# Mutating a minibinder against a Roadblock/LAMTOR2 domain

The target, a Roadblock/LAMTOR2 domain-containing protein from a Candidatus Lokiarchaeota archaeon: MSSNKSQNIPDYEKLSDILIEIKKEGKFSGVFLSYLDGRLLIKETQENYNLKDFIPMIASVLKSADGLGKTIGGRKLNKIIAQLEDISLMILRNNERNMFLTLIINEFSRVNSVLDNINIYFKKINQYC

The starting 76-residue binder: VRFRLRIYYENDDDDEEVIQIDARSPPAAGKYRDEDADDYDDEEDEDPRPSLRAQFAAYLVRLLLEEARELRRRSP

Co-folded model of the target and the binder:
């Protein structure tokens, strides 16, 4: 039920500004805002990642984790941290929307700074989608 | 090479519950391709055109589903 204005069109300019702010504060290599169905909404990154398969696969993992949380007693998924060979990703679930952020972490990243403010960032994001 | 996934849930208290999944990298495409392990029919032949990351993510989805089944079987 939630929102009666189901025809909201995302404000891509404002969302891009928010993602730039997140990327700057956390010094991430990339910041991606996506829907749970695997569609990328907005990205801010300097690197040329092949995202065609990556974001949809992350979305599949999140959907499975959402289902698992419901199965084990209604737990709400909060975040996933993936440590791959030479890259770390933090995936943050926006429980107010069917969306998630993916943060590409490097050796200079300030993850805790962004985590401390993540609720503020999600509130801003929610205003423009 | 080892990959690690930590999935964090909020529980009823203020604590987070963590499920950790450790996985090996998917089989190398070369090994897969010449081995005749062609149970390839799993078909798809897994064409390795996707990057290694894409192959890894597909593998993690499979592992996550298996873990969900194991946890549910153990839950009261």
């Amino acid at each position: 039920m939630s929102s009666n204005k189901s025809q909201n069109i995302p404000d891509y300019e404002k969302l891009s500004d928010i993602l730039i702010e997140i990327k700057k504060e956390g010094k991430f290599s990339g910041v991606f805002l996506s829907y749970l169905d695997g569609r990328l909404l907005i990205k801010e990154t300097q690197e040329n990642y092949n995202l065609k398969d990556f974001i949809p696969m992350i979305a599949s993992v999140l959907k499975s984790a959402d289902g698992l949380g419901k199965t084990i007693g209604g737990r709400k998924l909060n975040k996933i941290i993936a440590q791959l060979e030479d890259i770390s990703l933090m995936i943050l679930r926006n429980n107010e929307r069917n969306m998630f952020l993916t943060l590409i972490i490097n050796e200079f990243s300030r993850v805790n700074s962004v985590l401390d403010n993540i609720n503020i960032y999600f509130k801003k994001i929610n205003q423009y989608c | 090479v080892r990959f690690r996934l930590r999935i964090y849930y909020e529980n009823d208290d203020d604590d987070e519950e963590v499920i950790q999944i450790d996985a090996r990298s998917p089989p190398a495409a070369g090994k897969y391709r010449d081995e005749d392990a062609d149970d390839y029919d799993d078909e798809e032949d897994e064409d390795p055109r996707p990057s290694l990351r894409a192959q890894f993510a597909a593998y993690l989805v499979r592992l996550l589903l298996e873990e969900a089944r194991e946890l549910r079987r153990r839950s009261p």

The binder's first strand pairs with the target's K76–Q83 stretch, while its second helix lies against the target's helical F54–I72 surface. Every structure and binding effect here is computed, however believable, and none is measured.

Each round mutates the reference, the best design so far. Residues are the binder's unless marked as the target's.

## Round 1: R6Q, N11Q, L64S

R6 pairs backbones with target I81, N11 touches target R75, and L64 meets target V61, S64 and A65. Would these mutations change binding?

Prediction: Yes, weakening it. No reliable complex emerges, perhaps because serine removes nonpolar bulk from the helix face.

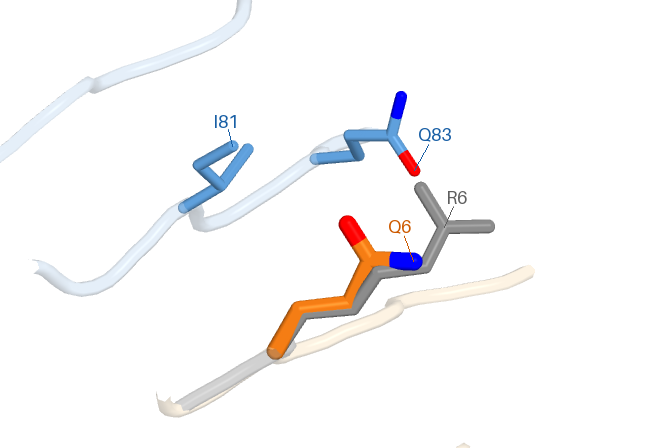
R6Q beside target I81 and Q83, with the old side chain gray, the new one orange and target residues blue. Dashes in these pictures mark polar contacts in a single prediction; the description keeps to bonds found in a majority of the models.

## Round 2: E17Q, A58I, A68P

Second-strand E17 salt-bridges target R75; helical A58 grazes target M57, and A68 touches target L68. Does the variant bind better?

Prediction: No, worse. Its placement is uncertain. Glutamine forfeits the charge pair, and proline may distort the helix.

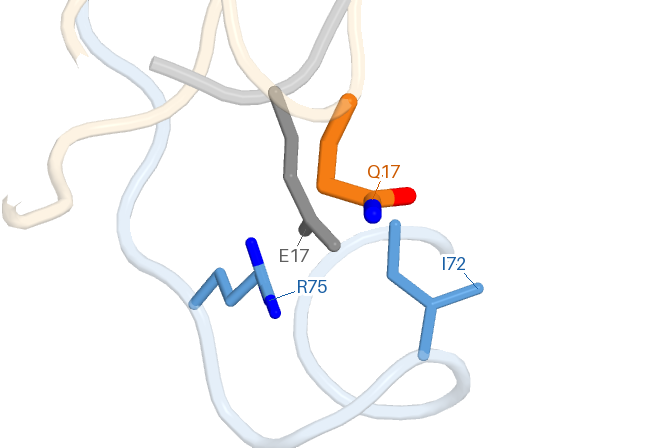
E17Q with target I72 and R75.

## Round 3: R4E, E10Q, R72E

R4 and E10 pair backbones with target Q83 and K76, respectively. E10 also touches target N78, and R72 target T71. Is this an upgrade?

Prediction: No, a sideways move. E72 loses contact, but both backbone bonds survive, which may explain the tolerance.

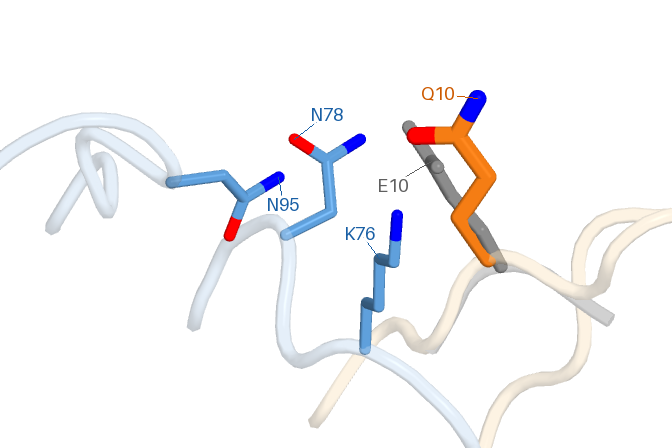
E10Q with target K76, N78 and N95.

## Round 4: R4M, Y9D, N11Q

Between R4 (at target Q83) and N11 (at target R75), Y9 hydrogen-bonds to target A65's backbone and nestles against target G69 and R75–L77. Would this variant beat the reference?

Prediction: Probably not; it would fall far short. No dependable complex forms, plausibly because a small, charged aspartate cannot fill the ring's niche.

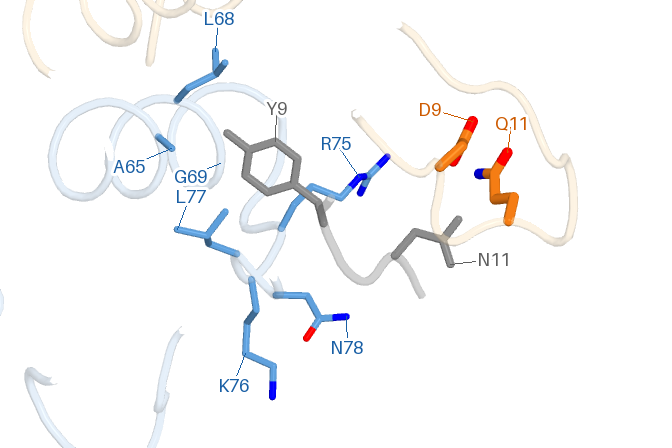
Y9D and N11Q laid onto the earlier pose, near target A65, G69 and R75–N78.

## Round 5: R6E, E67I

R6 bonds to target I81 through its backbone; helical E67 has no lasting contact. Would the pair alter binding?

Prediction: Yes, strengthening it, so this becomes the reference. E6 keeps the backbone bond, while I67 meets target F54, M57 and I58 as the binder repositions. Covering that greasy patch is the likelier benefit.

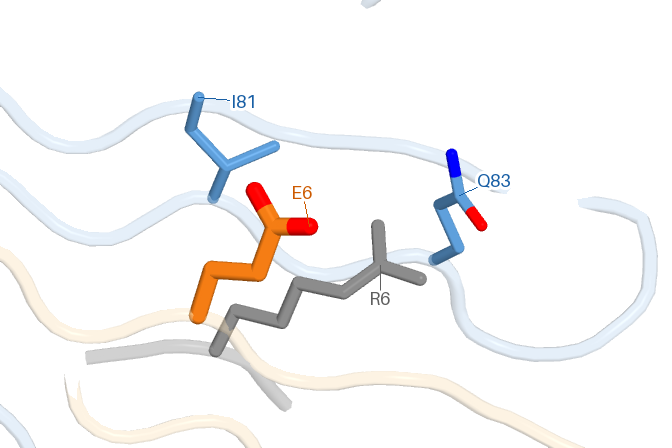
R6E with target I81 and Q83.

## Round 6: R2K, Y9A, L60P

R2 pairs backbones with target E85, Y9 occupies its niche, and L60 touches target V61 and S64. Does binding improve?

Prediction: No, it is far worse, with no trustworthy placement. Either the missing ring or a mid-helix proline could be responsible.

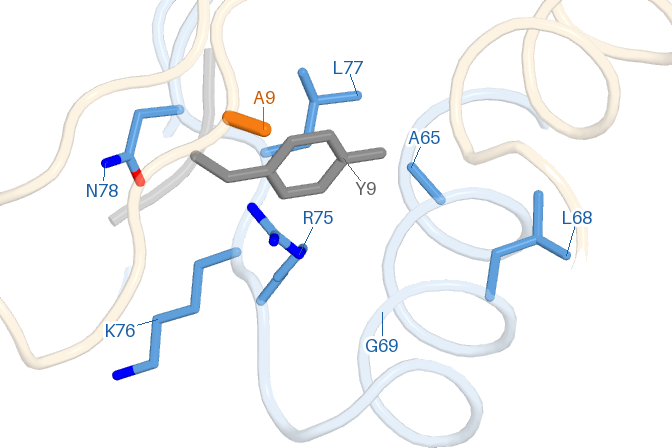
Y9A near target A65, G69 and R75–N78.

## Round 7: F3M, N11E, L71M

F3 touches target L84, N11 brushes target R75, and L71 sits among target Y49, F54, I87 and I104. Are these an upgrade?

Prediction: No, a downgrade. E11 salt-bridges target R75, but M3 only skims target Q83 and M71 moves to target G67 and L68. The abandoned hydrophobic contacts probably outweigh the bridge.

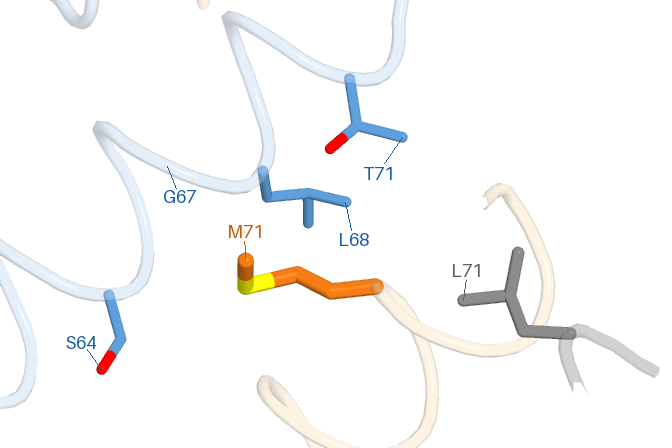
L71M with target S64, G67, L68 and T71, the old binder laid onto the new pose.

## Round 8: E6R, E10T, E70R

E6 and E10 join the strand pairing. Helical E70 hydrogen-bonds to target N50 and lies against target M57 and the like-charged D53. Would this variant outdo the reference?

Prediction: Most likely, by a wide margin; it is the new reference. R70 salt-bridges target D53 and bonds to target K52's backbone, T10 bonds to target N78, and the R73–S75 tail engages target N48 and N50. Turning repulsion into attraction plausibly helps, though no mutation is tested alone.

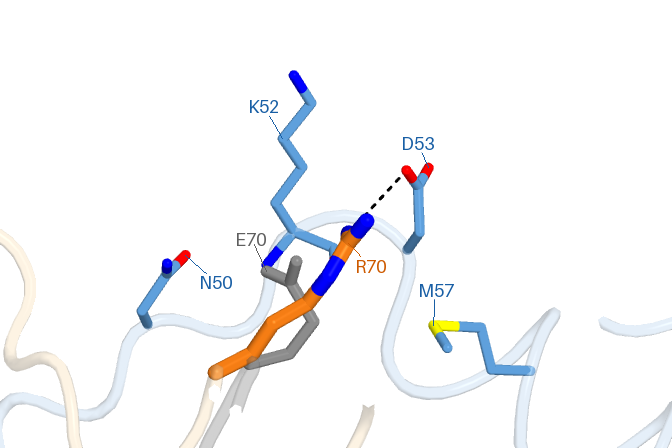
E70R with target N50, K52, D53 and M57.

## Round 9: R2Q, Y8V, F56L

R2 grazes target Q83 and E85, Y8 covers target K79 and I81, and F56 spans target S64, G67 and L68. Would binding differ?

Prediction: Yes, it would be far weaker. Q2 gains a backbone bond to target E85, but V8 loses target I81, L56 keeps only target L68, and the tail loosens. Smaller side chains apparently cover too little.

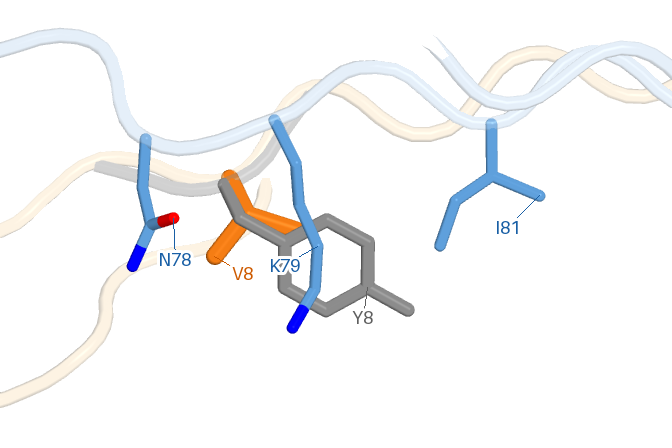
Y8V with target N78, K79 and I81.

## Round 10: R4K, L71F

R4 rests against target Q83 and pairs with its backbone; L71 fills the pocket by target Y49 and F54. Does this pair bind better?

Prediction: No, far worse. K4 keeps the backbone bond and F71 keeps leucine's partners, while R70's bond to target K52 disappears. The ring may crowd the pocket, but the contacts do not explain so large a drop.

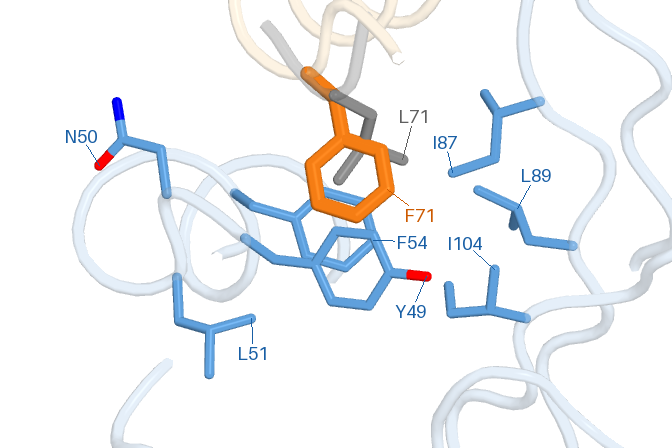
L71F among target Y49, F54, I87, L89 and I104.

## Round 11: L63A, L64K

L63 touches target S60 and V61; L64 meets target V61, A82 and L84. Is this an upgrade?

Prediction: No, a downgrade. The binder shifts, A63 loses contact, and K64 bonds to target S60 instead. Lysine's charge probably suits leucine's nonpolar seat poorly.

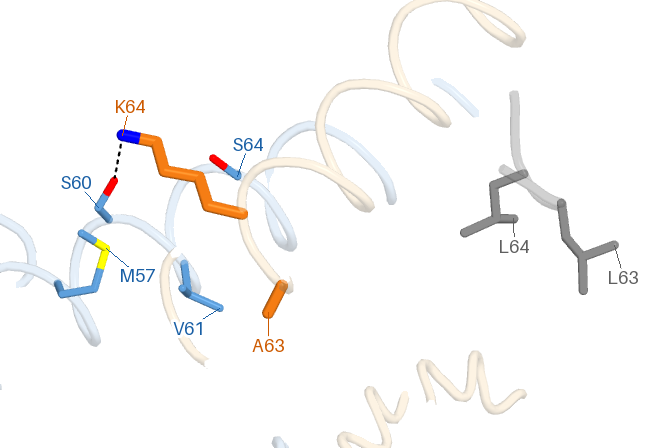
L64K and L63A with target M57, S60, V61 and S64, the old binder laid onto the new pose.

## Round 12: R2S, L60K

R2 skims target Q83 and E85, while L60 lies against target V61, S64 and A65. Would this variant beat the reference?

Prediction: Probably not; it would fall short. S2 stays peripheral, and K60 bonds to target S60 and S64 but leaves A65. Those bonds may not repay burying a charge.

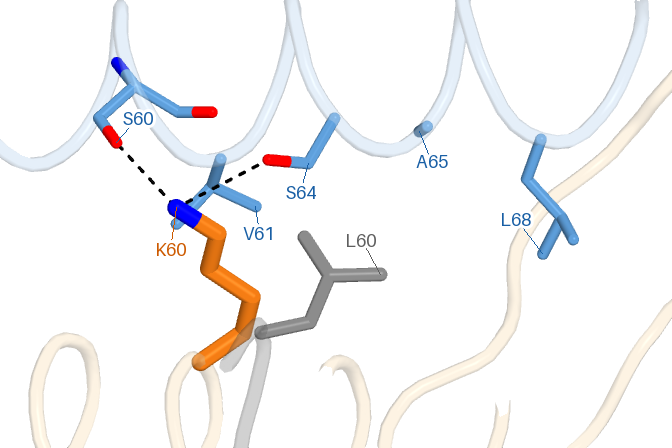
L60K with target S60, V61, S64, A65 and L68.

## Round 13: N11Y, I67F, S75L

N11 touches target R75, I67 covers target F54, M57 and I58, and S75 hydrogen-bonds to target N48. Would binding change?

Prediction: Yes, becoming far weaker. Y11 keeps its partner and F67 adds target L89, but L75 detaches and R70 loses target K52's backbone. Extra bulk may unseat the helix end and tail.

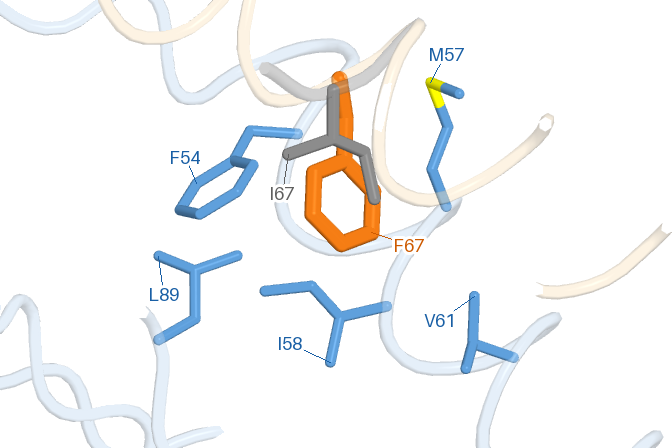
I67F with target F54, M57, I58, V61 and L89.

## Round 14: L52F, L63I, L64Q

L52 touches target T71, L63 target S60 and V61, and L64 target V61, A82 and L84. Does the variant bind better?

Prediction: No, far worse. The binder moves: F52 reaches target Y49, L51 and I87, I63 keeps only target V61, and Q64 bonds to target S60 and S64. A polar residue at 64 is again a suspect.

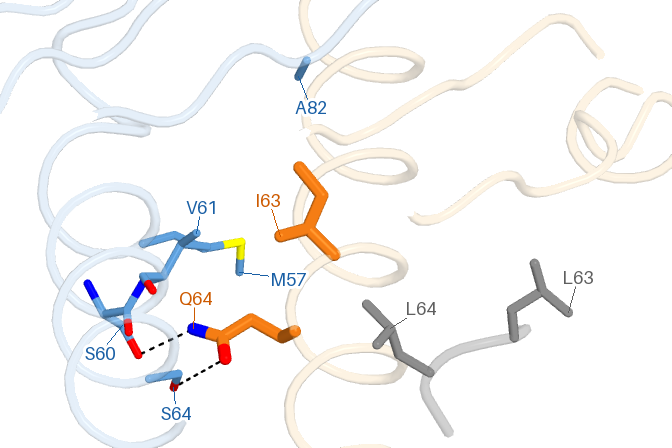
L64Q and L63I near target S60, V61, S64 and A82, the old binder laid onto the new pose.

## Round 15: E66P, R73G

Helical E66 touches target M57, and R73 pairs backbones with target N50. Is this an upgrade?

Prediction: No, a steep downgrade. P66 loses contact and G73 merely brushes target N50. Proline probably disrupts the helix, while glycine may slacken the tail.

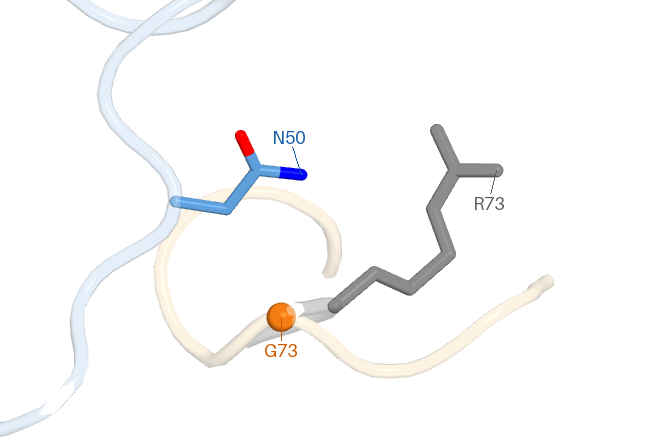
R73G with target N50, the old binder laid onto the new pose.

## Round 16: R72A, R74L

R72 salt-bridges target E85 and D86 and bonds to target L84's backbone. R74 bridges target E47 and touches target N48 and Y49. Would this variant outperform the reference?

Prediction: Probably not; it would trail badly. Both replacements lose contact, suggesting these charge pairs matter. R72 had no such bridges when round 3 tolerated its replacement.

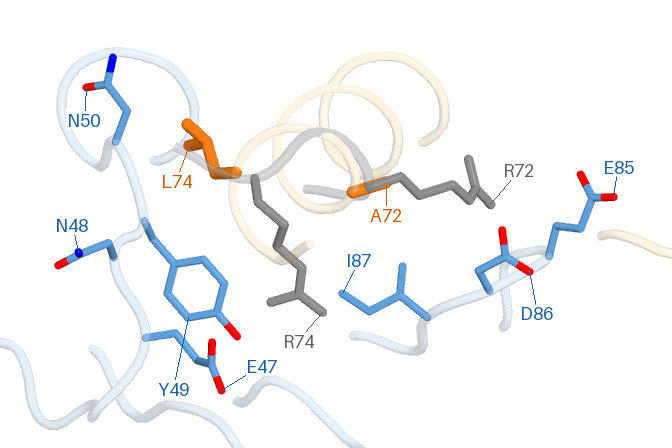
R74L and R72A with target E47–N50 and E85–I87.

## Round 17: L5T, L60I, L63R

L5 touches target A82, L60 target V61, S64 and A65, and L63 target S60 and V61. Would binding differ?

Prediction: Yes, it would be stronger, making this the reference. T5 grazes the target strand, and I60 keeps target S64 and A65. R63 lies along target M57 and V61 and, like Y59, now bonds to target S60. Arginine's long stem and polar tip may suit this mixed surface.

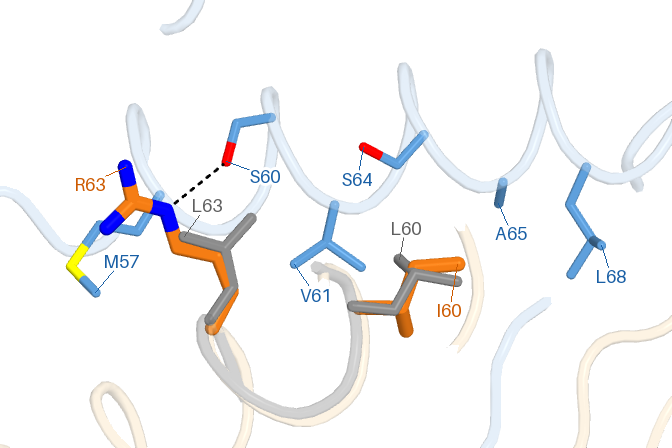
L60I and L63R with target M57, S60, V61, S64, A65 and L68.

## Round 18: R6E, V18A, A68M

R6 pairs backbones with target I81, V18 has no persistent contact, and A68 touches target L84. Does binding improve?

Prediction: No, it worsens. E6 keeps its bond, A18 stays clear, and M68 reaches target A82–L84 and I87–L89. Crowding is possible, but the contacts leave the cause unsettled.

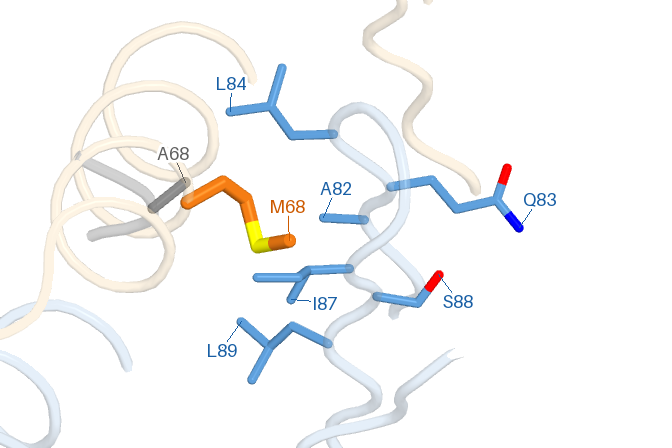
A68M with target A82–L84 and I87–L89.

## The final design

The round 17 design is best overall, predicted to bind far better than the start, with a confidently modelled interface. It carries L5T, E10T, L60I, L63R, E67I and E70R.

Its sequence: VRFRTRIYYTNDDDDEEVIQIDARSPPAAGKYRDEDADDYDDEEDEDPRPSLRAQFAAYIVRRLLEIARRLRRRSP

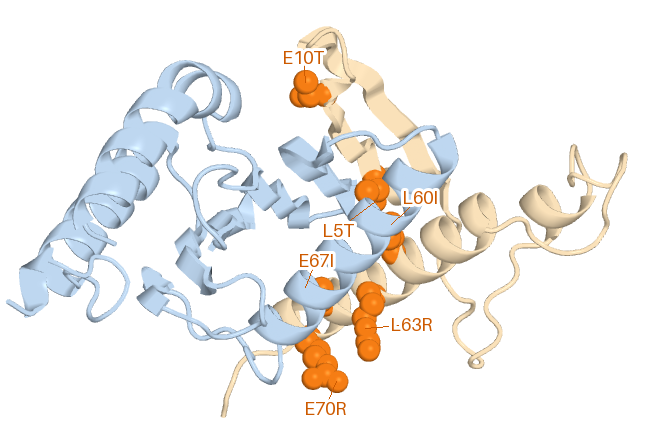
The final complex, target pale blue and binder pale orange, with side chains that differ from the start as orange spheres.

## What this target wants

The predictions favor a strand paired with target K76–Q83 through the backbone at positions 4, 6, 8 and 10, with tyrosines at 8 and 9. On the helix they favor nonpolar F56, I60, L64, I67 and L71, a small residue at 68, and arginine at 63 reaching target S60. Around the helix end, they favor arginines at 70, 72 and 74 facing target D53, E85/D86 and E47, respectively, and a tail bonded to target N48 and N50.

They disfavor helix prolines, polar residues at 60 or 64, larger side chains at 67, 68 or 71, and loss of the aromatic rings or the charges near the tail. Because mutations always come in groups, each single-position preference remains an inference.